# Side-chain edits at a nanobody interface with ABC-three component system middle component 7

The starting design was a 117-residue nanobody (VHH), modelled against ABC-three component system middle component 7 from Bacillota, or possibly one domain of that protein.

Target sequence: MKLPNKVTPFKESIIAKFVPVLDKLRSESLSPSELYKAVKTKVNGISEFMEILVCLFLLEKIELAEHEEVIQYVKDDKE

Starting nanobody: QVQLQESGGGLVQAGGSLRLSCKASGITISPLFMTWYRQAPGKERELVALIFGEGLTLTVDSVKGRFTISRDNVQNTVYLEMNNLKPEDTAVYYCNAASSAERKRYWGQGTQVTVSS

A model of the two together, with the target as the first chain:
Amino acid sequence: MKLPNKVTPFKESIIAKFVPVLDKLRSESLSPSELYKAVKTKVNGISEFMEILVCLFLLEKIELAEHEEVIQYVKDDKE
Amino acid sequence: QVQLQESGGGLVQAGGSLRLSCKASGITISPLFMTWYRQAPGKERELVALIFGEGLTLTVDSVKGRFTISRDNVQNTVYLEMNNLKPEDTAVYYCNAASSAERKRYWGQGTQVTVSS
């Protein structure tokens, strides 16, 4: 995956922060601002949160729910 | 071939306004995660604003209330309206499109914004 030139310092830190964002979305689909409020204490500011969103979208772990203007978790294994 | 082309940058006095445009070709922007980044000399590129869907937007605190991101899906263009510009907003501004379908980010060449005091 393409990231900033010096990716190593970010790998483990930012990946660990994917978990609380995804855990919240597994329980409830939310708008970006609602999601940020729910995970605000788990991320280092809104800029990091926005980068997490882009990363999760590229990994196909989140998507936009049509007609509701919320982000939802992408389930790919069960039902 | 996917291309993003920024325009609208320039030199402006502090307190002034500019509207940046990012026109996309070769890809439809409506399903994409669109962002603006900026890079000041000697600094790392930083995220400024994102838009997802029709009106889901976020901006970083340093530009909150001054910058507005929007899109026009008919013209396949994303905008960054910048008001009350400050010298610290001086940077090259880059448009970025994130496509989960292609698992790829596309970058424009950037447009220079220079705010004089």

With each chain numbered sequentially, the nanobody lay across the target helix bearing M50, E51, V54, F57 and L58. Its framework residues Y37 and L47 met target E51, while F33 in CDR1 covered target L53, V54 and F57. CDR2 reached toward a neighbouring strand and loop, and R103 in CDR3 formed a salt bridge with target E60. All structures and effects were computed by comparing predicted complexes, and none was measured. Edits always refer to the nanobody.

## Trial 1: T35W

T35W seemed unfavorable to predicted binding and was dropped. In CDR1, threonine had only grazed target V54, whereas tryptophan lay against target V54 and L58. However, nanobody Y37 lost its hydrogen bond to target E51, and nanobody F52 left target F57. The bulky ring probably disturbed its neighbours.

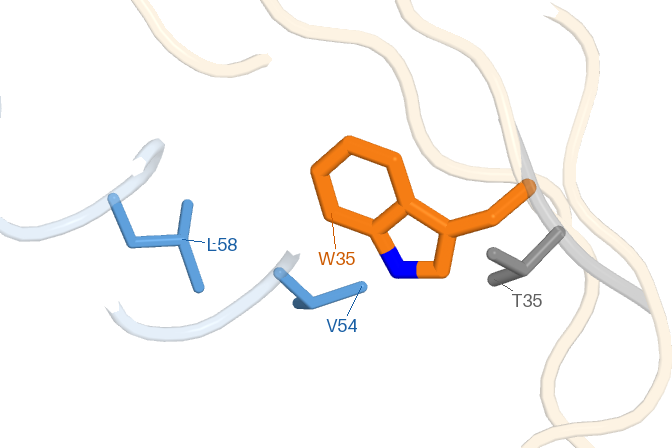
T35W beside target V54 and L58, with the old side chain gray, the new one orange and target residues blue. The close-ups each come from a single predicted structure, whose polar contacts are dashed; the text counts only contacts that most of the models share.

## Trial 2: E54K+G55K

Predicted affinity improved with E54K+G55K, which became the best design so far. Neither CDR2 position had previously held a steady contact. Now K54 made a backbone hydrogen bond to target E68, and K55 a salt bridge with target E69. Positive charge plausibly suited this acidic loop, although the two contributions could not be separated.

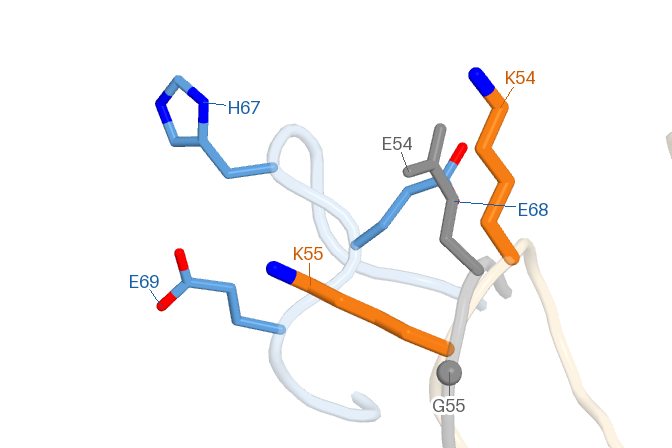
E54K+G55K near target H67, E68 and E69.

## Trial 3: L58F+R103Y

Once L58F+R103Y was in the sequence, predicted affinity was far lower, and the pair was rejected. The CDR2 leucine had nestled among target P32, S33, F49 and M50, but phenylalanine met target I46 and M50 instead. In CDR3, tyrosine replaced the salt bridge to target E60 with a hydrogen bond. Either a poorly fitting ring or the lost charge could have been responsible.

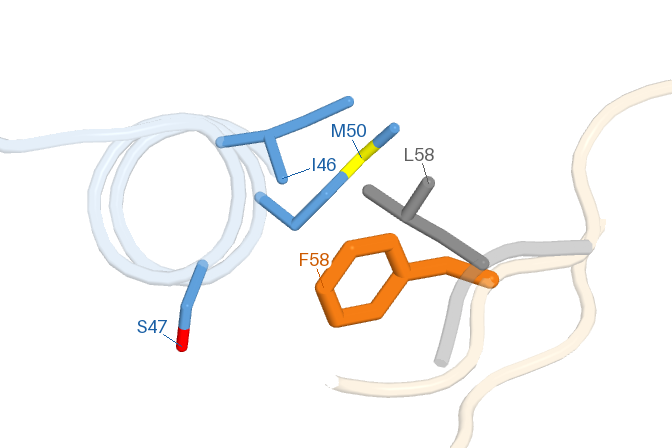
L58F near target I46, S47 and M50, with the old binder laid onto the new pose.

## Trial 4: L58G+A98G

Taken as a pair, L58G+A98G appeared strongly to disfavor binding in the model and was discarded. G58 retained only a faint touch on target M50, and G98 in CDR3 scarcely reached target F57 and L58, against which alanine had rested. Stripping away nonpolar side chains probably left gaps at the interface.

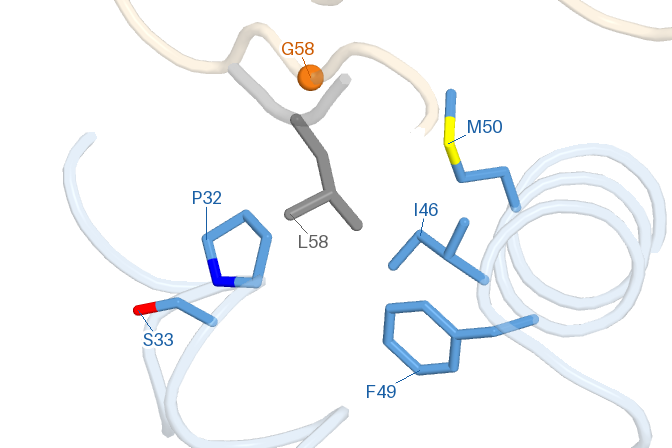
L58G with target P32, S33, I46, F49 and M50.

## Trial 5: F52W

F52W probably made no real difference to predicted affinity and was not adopted. Tryptophan kept this CDR2 position's contacts with target F57, E63 and L64 and added the strand residues I62 and I71. Nanobody L56 meanwhile lost target E69 and V70, which may have offset the wider coverage.

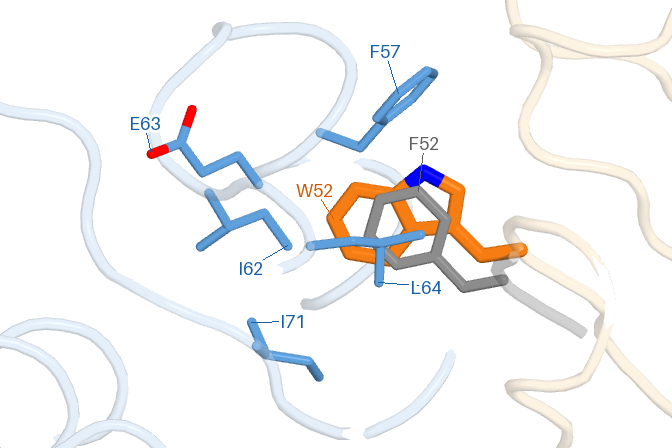
F52W among target F57, I62, E63, L64 and I71.

## Trial 6: P31G

P31G seemed inconsequential for predicted binding, so proline stayed. Both residues merely brushed target F57, suggesting that this CDR1 position contributed little.

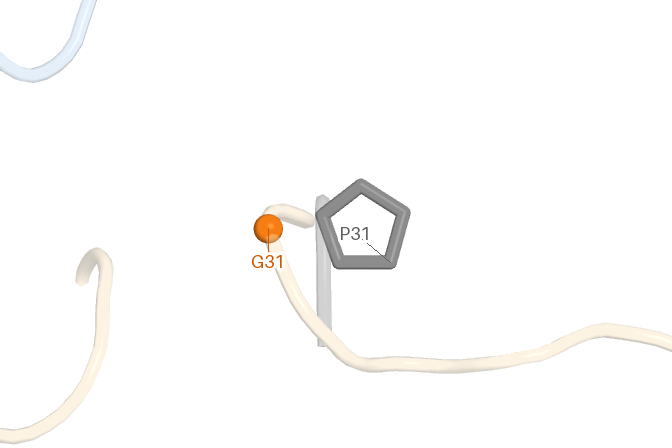
P31G, with no target residue close enough to be drawn.

## Trial 7: L50I

Predicted affinity with L50I showed no real departure from the best design so far, and leucine remained. Both isomers rested against target M50, so this CDR2 position apparently tolerated a change in branching.

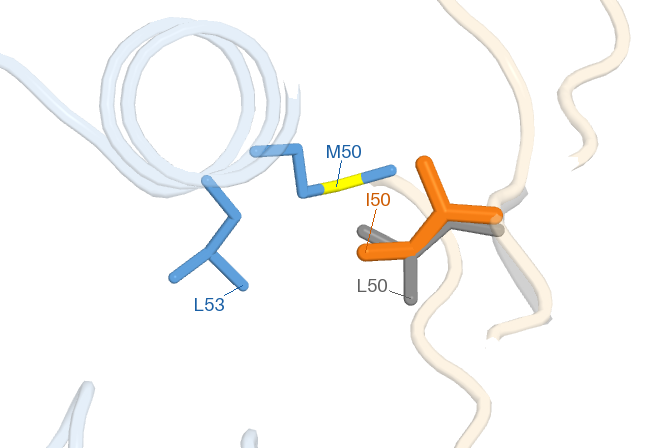
L50I beside target M50 and L53.

## Trial 8: L56I

With L56I in place, predicted affinity was lower, and the edit was set aside. Isoleucine preserved the CDR2 contacts with target P32, L64 and E69 but lost V70. Nanobody L58 also left target S33, and nanobody R105 left target V54. Branching next to the backbone may have fitted this site less well.

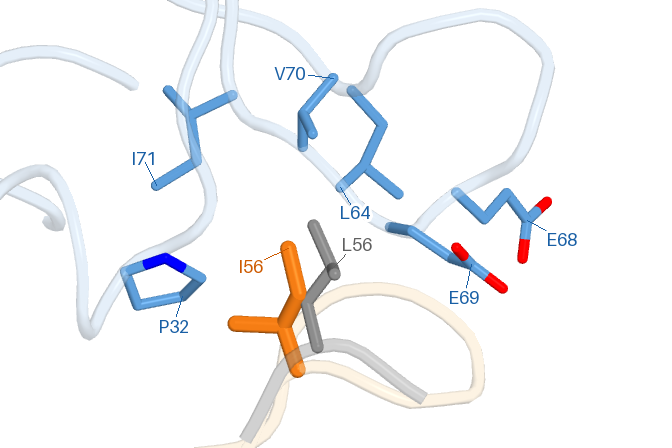
L56I with target P32, L64 and E68 to I71.

## Trial 9: F33I+L50H

Taken together, F33I+L50H appeared neutral for predicted binding and was not kept. I33 held target V54 and F57 but released L53, which H50 picked up alongside target M50. The result could have reflected either two harmless changes or opposing effects.

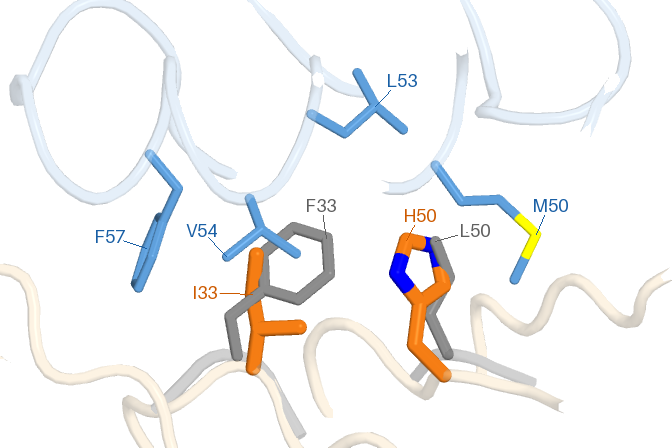
F33I+L50H against target M50, L53, V54 and F57.

## Trial 10: L50K

The model indicated a probable loss of affinity for L50K, which was rejected. Lysine still touched target M50, but the pose shifted, separating nanobody Y37 from target E51 and nanobody L47 from target M50. A charged group was presumably hard to accommodate against this nonpolar part of the helix.

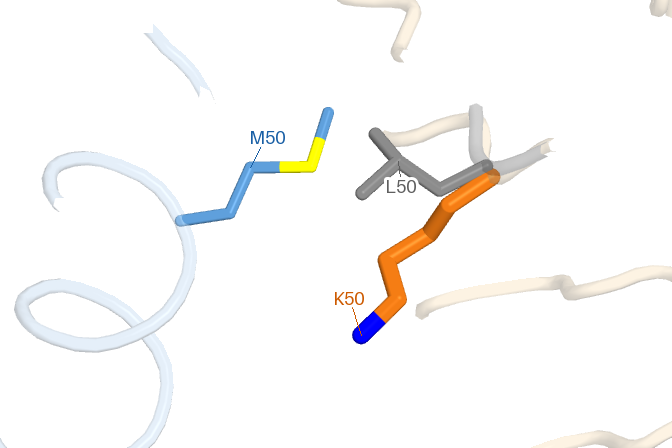
L50K beside target M50, with the old binder laid onto the new pose.

## Trial 11: S100W

S100W seemed to weaken predicted binding and was dropped. The CDR3 serine had touched target F57, while tryptophan also reached target E63 and hydrogen-bonded to target E60. These added contacts did not explain the decline.

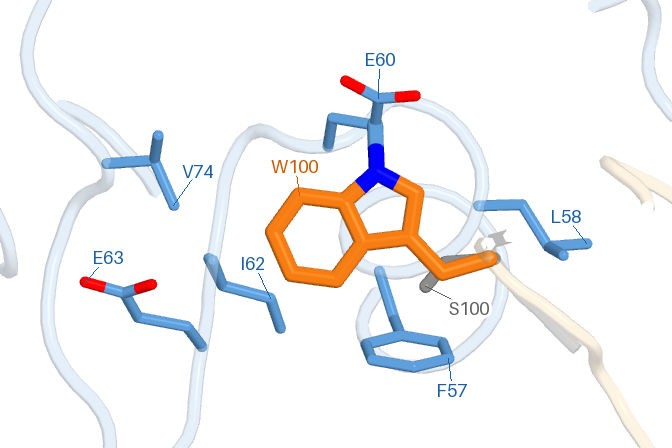
S100W near target F57, L58, E60, I62 and E63.

## Trial 12: L56N+R105Q

Predicted affinity declined with L56N+R105Q, and the pair was not retained. Asparagine kept target P32 and hydrogen-bonded to target E69, but gave up L64 and V70. In CDR3, glutamine lost arginine's salt bridge to target E51 and its contact with target V54. Nanobody Y37 also let go of target E51, making that glutamate's lost partners a plausible, though unisolated, cause.

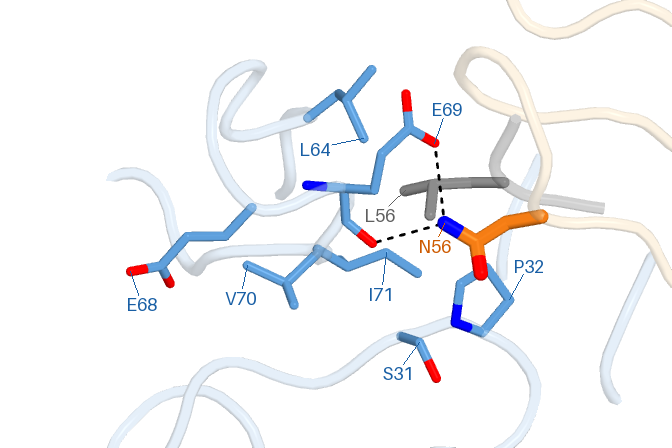
L56N with target P32, L64 and E68 to I71.

## Trial 13: L50V+F52V

After L50V+F52V was introduced, predicted affinity fell, and both edits were discarded. V50 still met target M50, but V52 retained only target L64, losing F57 and E63. Valine was probably too short to span the helix and strand, although position 50 may also have contributed.

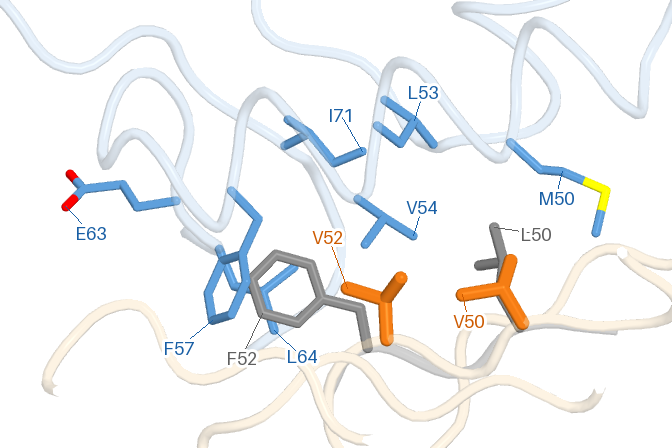
L50V+F52V near target M50, L53, F57, E63 and L64.

## Trial 14: F33I

On its own, F33I appeared to favor binding in the model and joined the best design so far. Isoleucine kept target V54 and F57, lost L53 and gained nothing, so the contacts did not account for the improvement. A smaller nonpolar group may simply have fitted better. In hindsight, L50H had probably masked this benefit in trial 9.

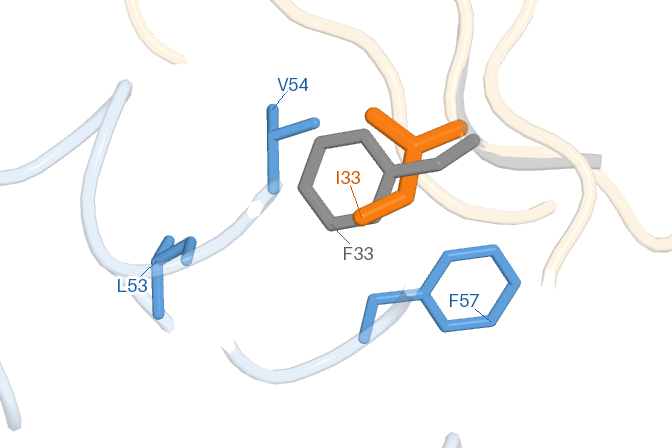
F33I against target L53, V54 and F57.

## Trial 15: F52W+L56N

F52W+L56N gave a probable gain in predicted affinity and was carried forward. W52 added target I62 to the surface that phenylalanine had covered. N56 kept target P32 and exchanged leucine's other contacts for a hydrogen bond to the target E68 backbone, while nanobody L58 gained target I46. Since F52W alone had been neutral earlier, the larger ring and smaller neighbour may have complemented each other, though the nanobody now also carried I33.

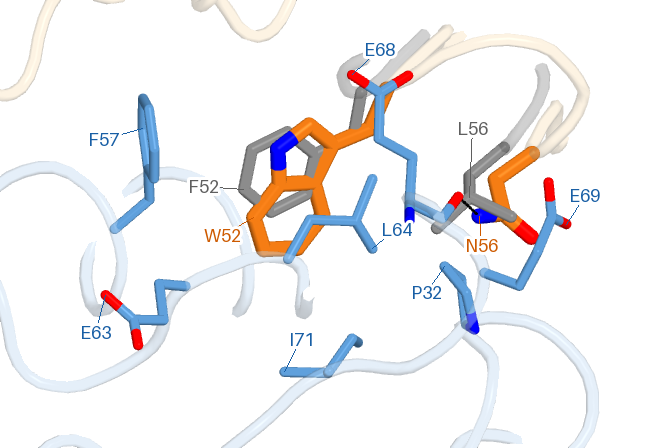
F52W+L56N with target P32, F57, E63, L64, E68, E69 and I71.

## Trial 16: I33Q+S100T

I33Q+S100T seemed detrimental to predicted binding and was rejected. Glutamine kept isoleucine's contacts and hydrogen-bonded to the backbone of target L53 and V54, while threonine added target E60 to serine's contact with F57. Burying a polar amide may have cost more than those bonds returned, but neither edit was tested alone.

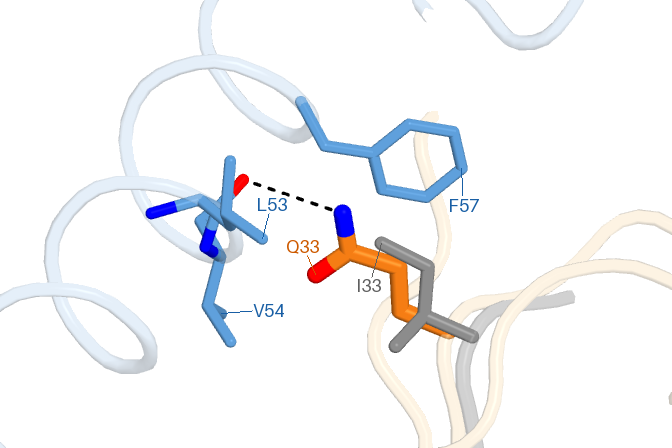
I33Q beside target L53, V54 and F57.

## Trial 17: K54L

Predicted affinity was essentially level after K54L, so lysine stayed. By this stage lysine only skimmed target E68. Leucine made a backbone hydrogen bond to target E69, and nanobody K55 and N56 also bonded to that residue. Positive charge at position 54 thus seemed dispensable in this background.

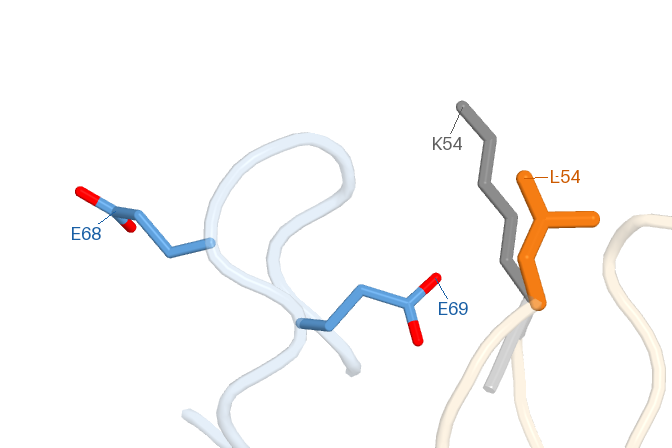
K54L near target E68 and E69.

## Trial 18: I33K+L58R

Once I33K+L58R was present, predicted affinity was far lower, and the pair was discarded. Isoleucine had covered target V54 and F57, and leucine target P32, I46, F49 and M50. The variant could not be placed reliably, so its contacts were unknown, but charges on these nonpolar patches were a likely cause.

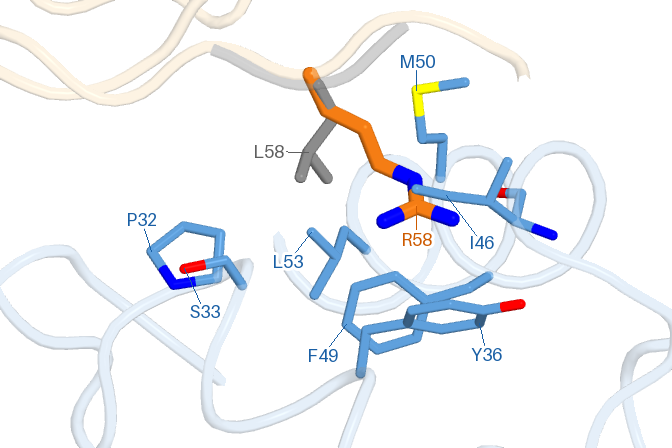
L58R near target P32, I46, F49 and M50, with the variant laid onto the earlier design's pose.

## The final design

The best design overall came from trial 15 and carried F33I+F52W+E54K+G55K+L56N. It was predicted to bind far better than the start, with a confidently modelled interface.

Final nanobody: QVQLQESGGGLVQAGGSLRLSCKASGITISPLIMTWYRQAPGKERELVALIWGKKNTLTVDSVKGRFTISRDNVQNTVYLEMNNLKPEDTAVYYCNAASSAERKRYWGQGTQVTVSS

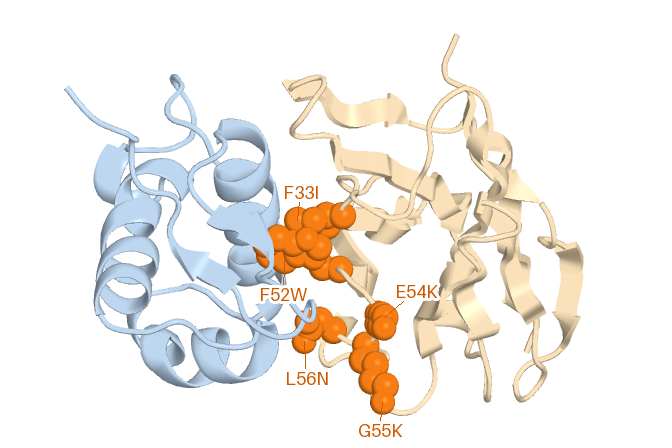
The final complex, with the target pale blue, the binder pale orange and side chains differing from the start as orange spheres.

## What the target wants from a binder

The predictions favored well-fitted nonpolar side chains over the target helix. On the nanobody, these were isoleucine at 33 against target V54 and F57, leucine or isoleucine at 50 against target M50, and leucine at 58 among target P32, I46, F49 and M50. A large aromatic residue at nanobody position 52 spanned helix and strand, with tryptophan favored when accompanied by asparagine at 56.

Around this core, the favored designs supplied partners for the target's glutamates. Nanobody Y37 and R105 held target E51, nanobody R103 paired with target E60, and nanobody N56 bonded to the target E68 backbone. Lysines at nanobody positions 54 and 55 helped as a pair near the acidic loop, although neither kept a steady contact in the final model.

The predictions argued against tryptophan at nanobody positions 35 and 100, lysine at 50 and isoleucine at 56. With less certainty, because the edits came in pairs, they also disfavored polar or charged residues at 33, replacing leucine at 58, shrinking 52 or 98, and removing the arginines at 103 and 105. Throughout, a side chain's fit with its neighbours appeared to matter more than how much of the target it touched.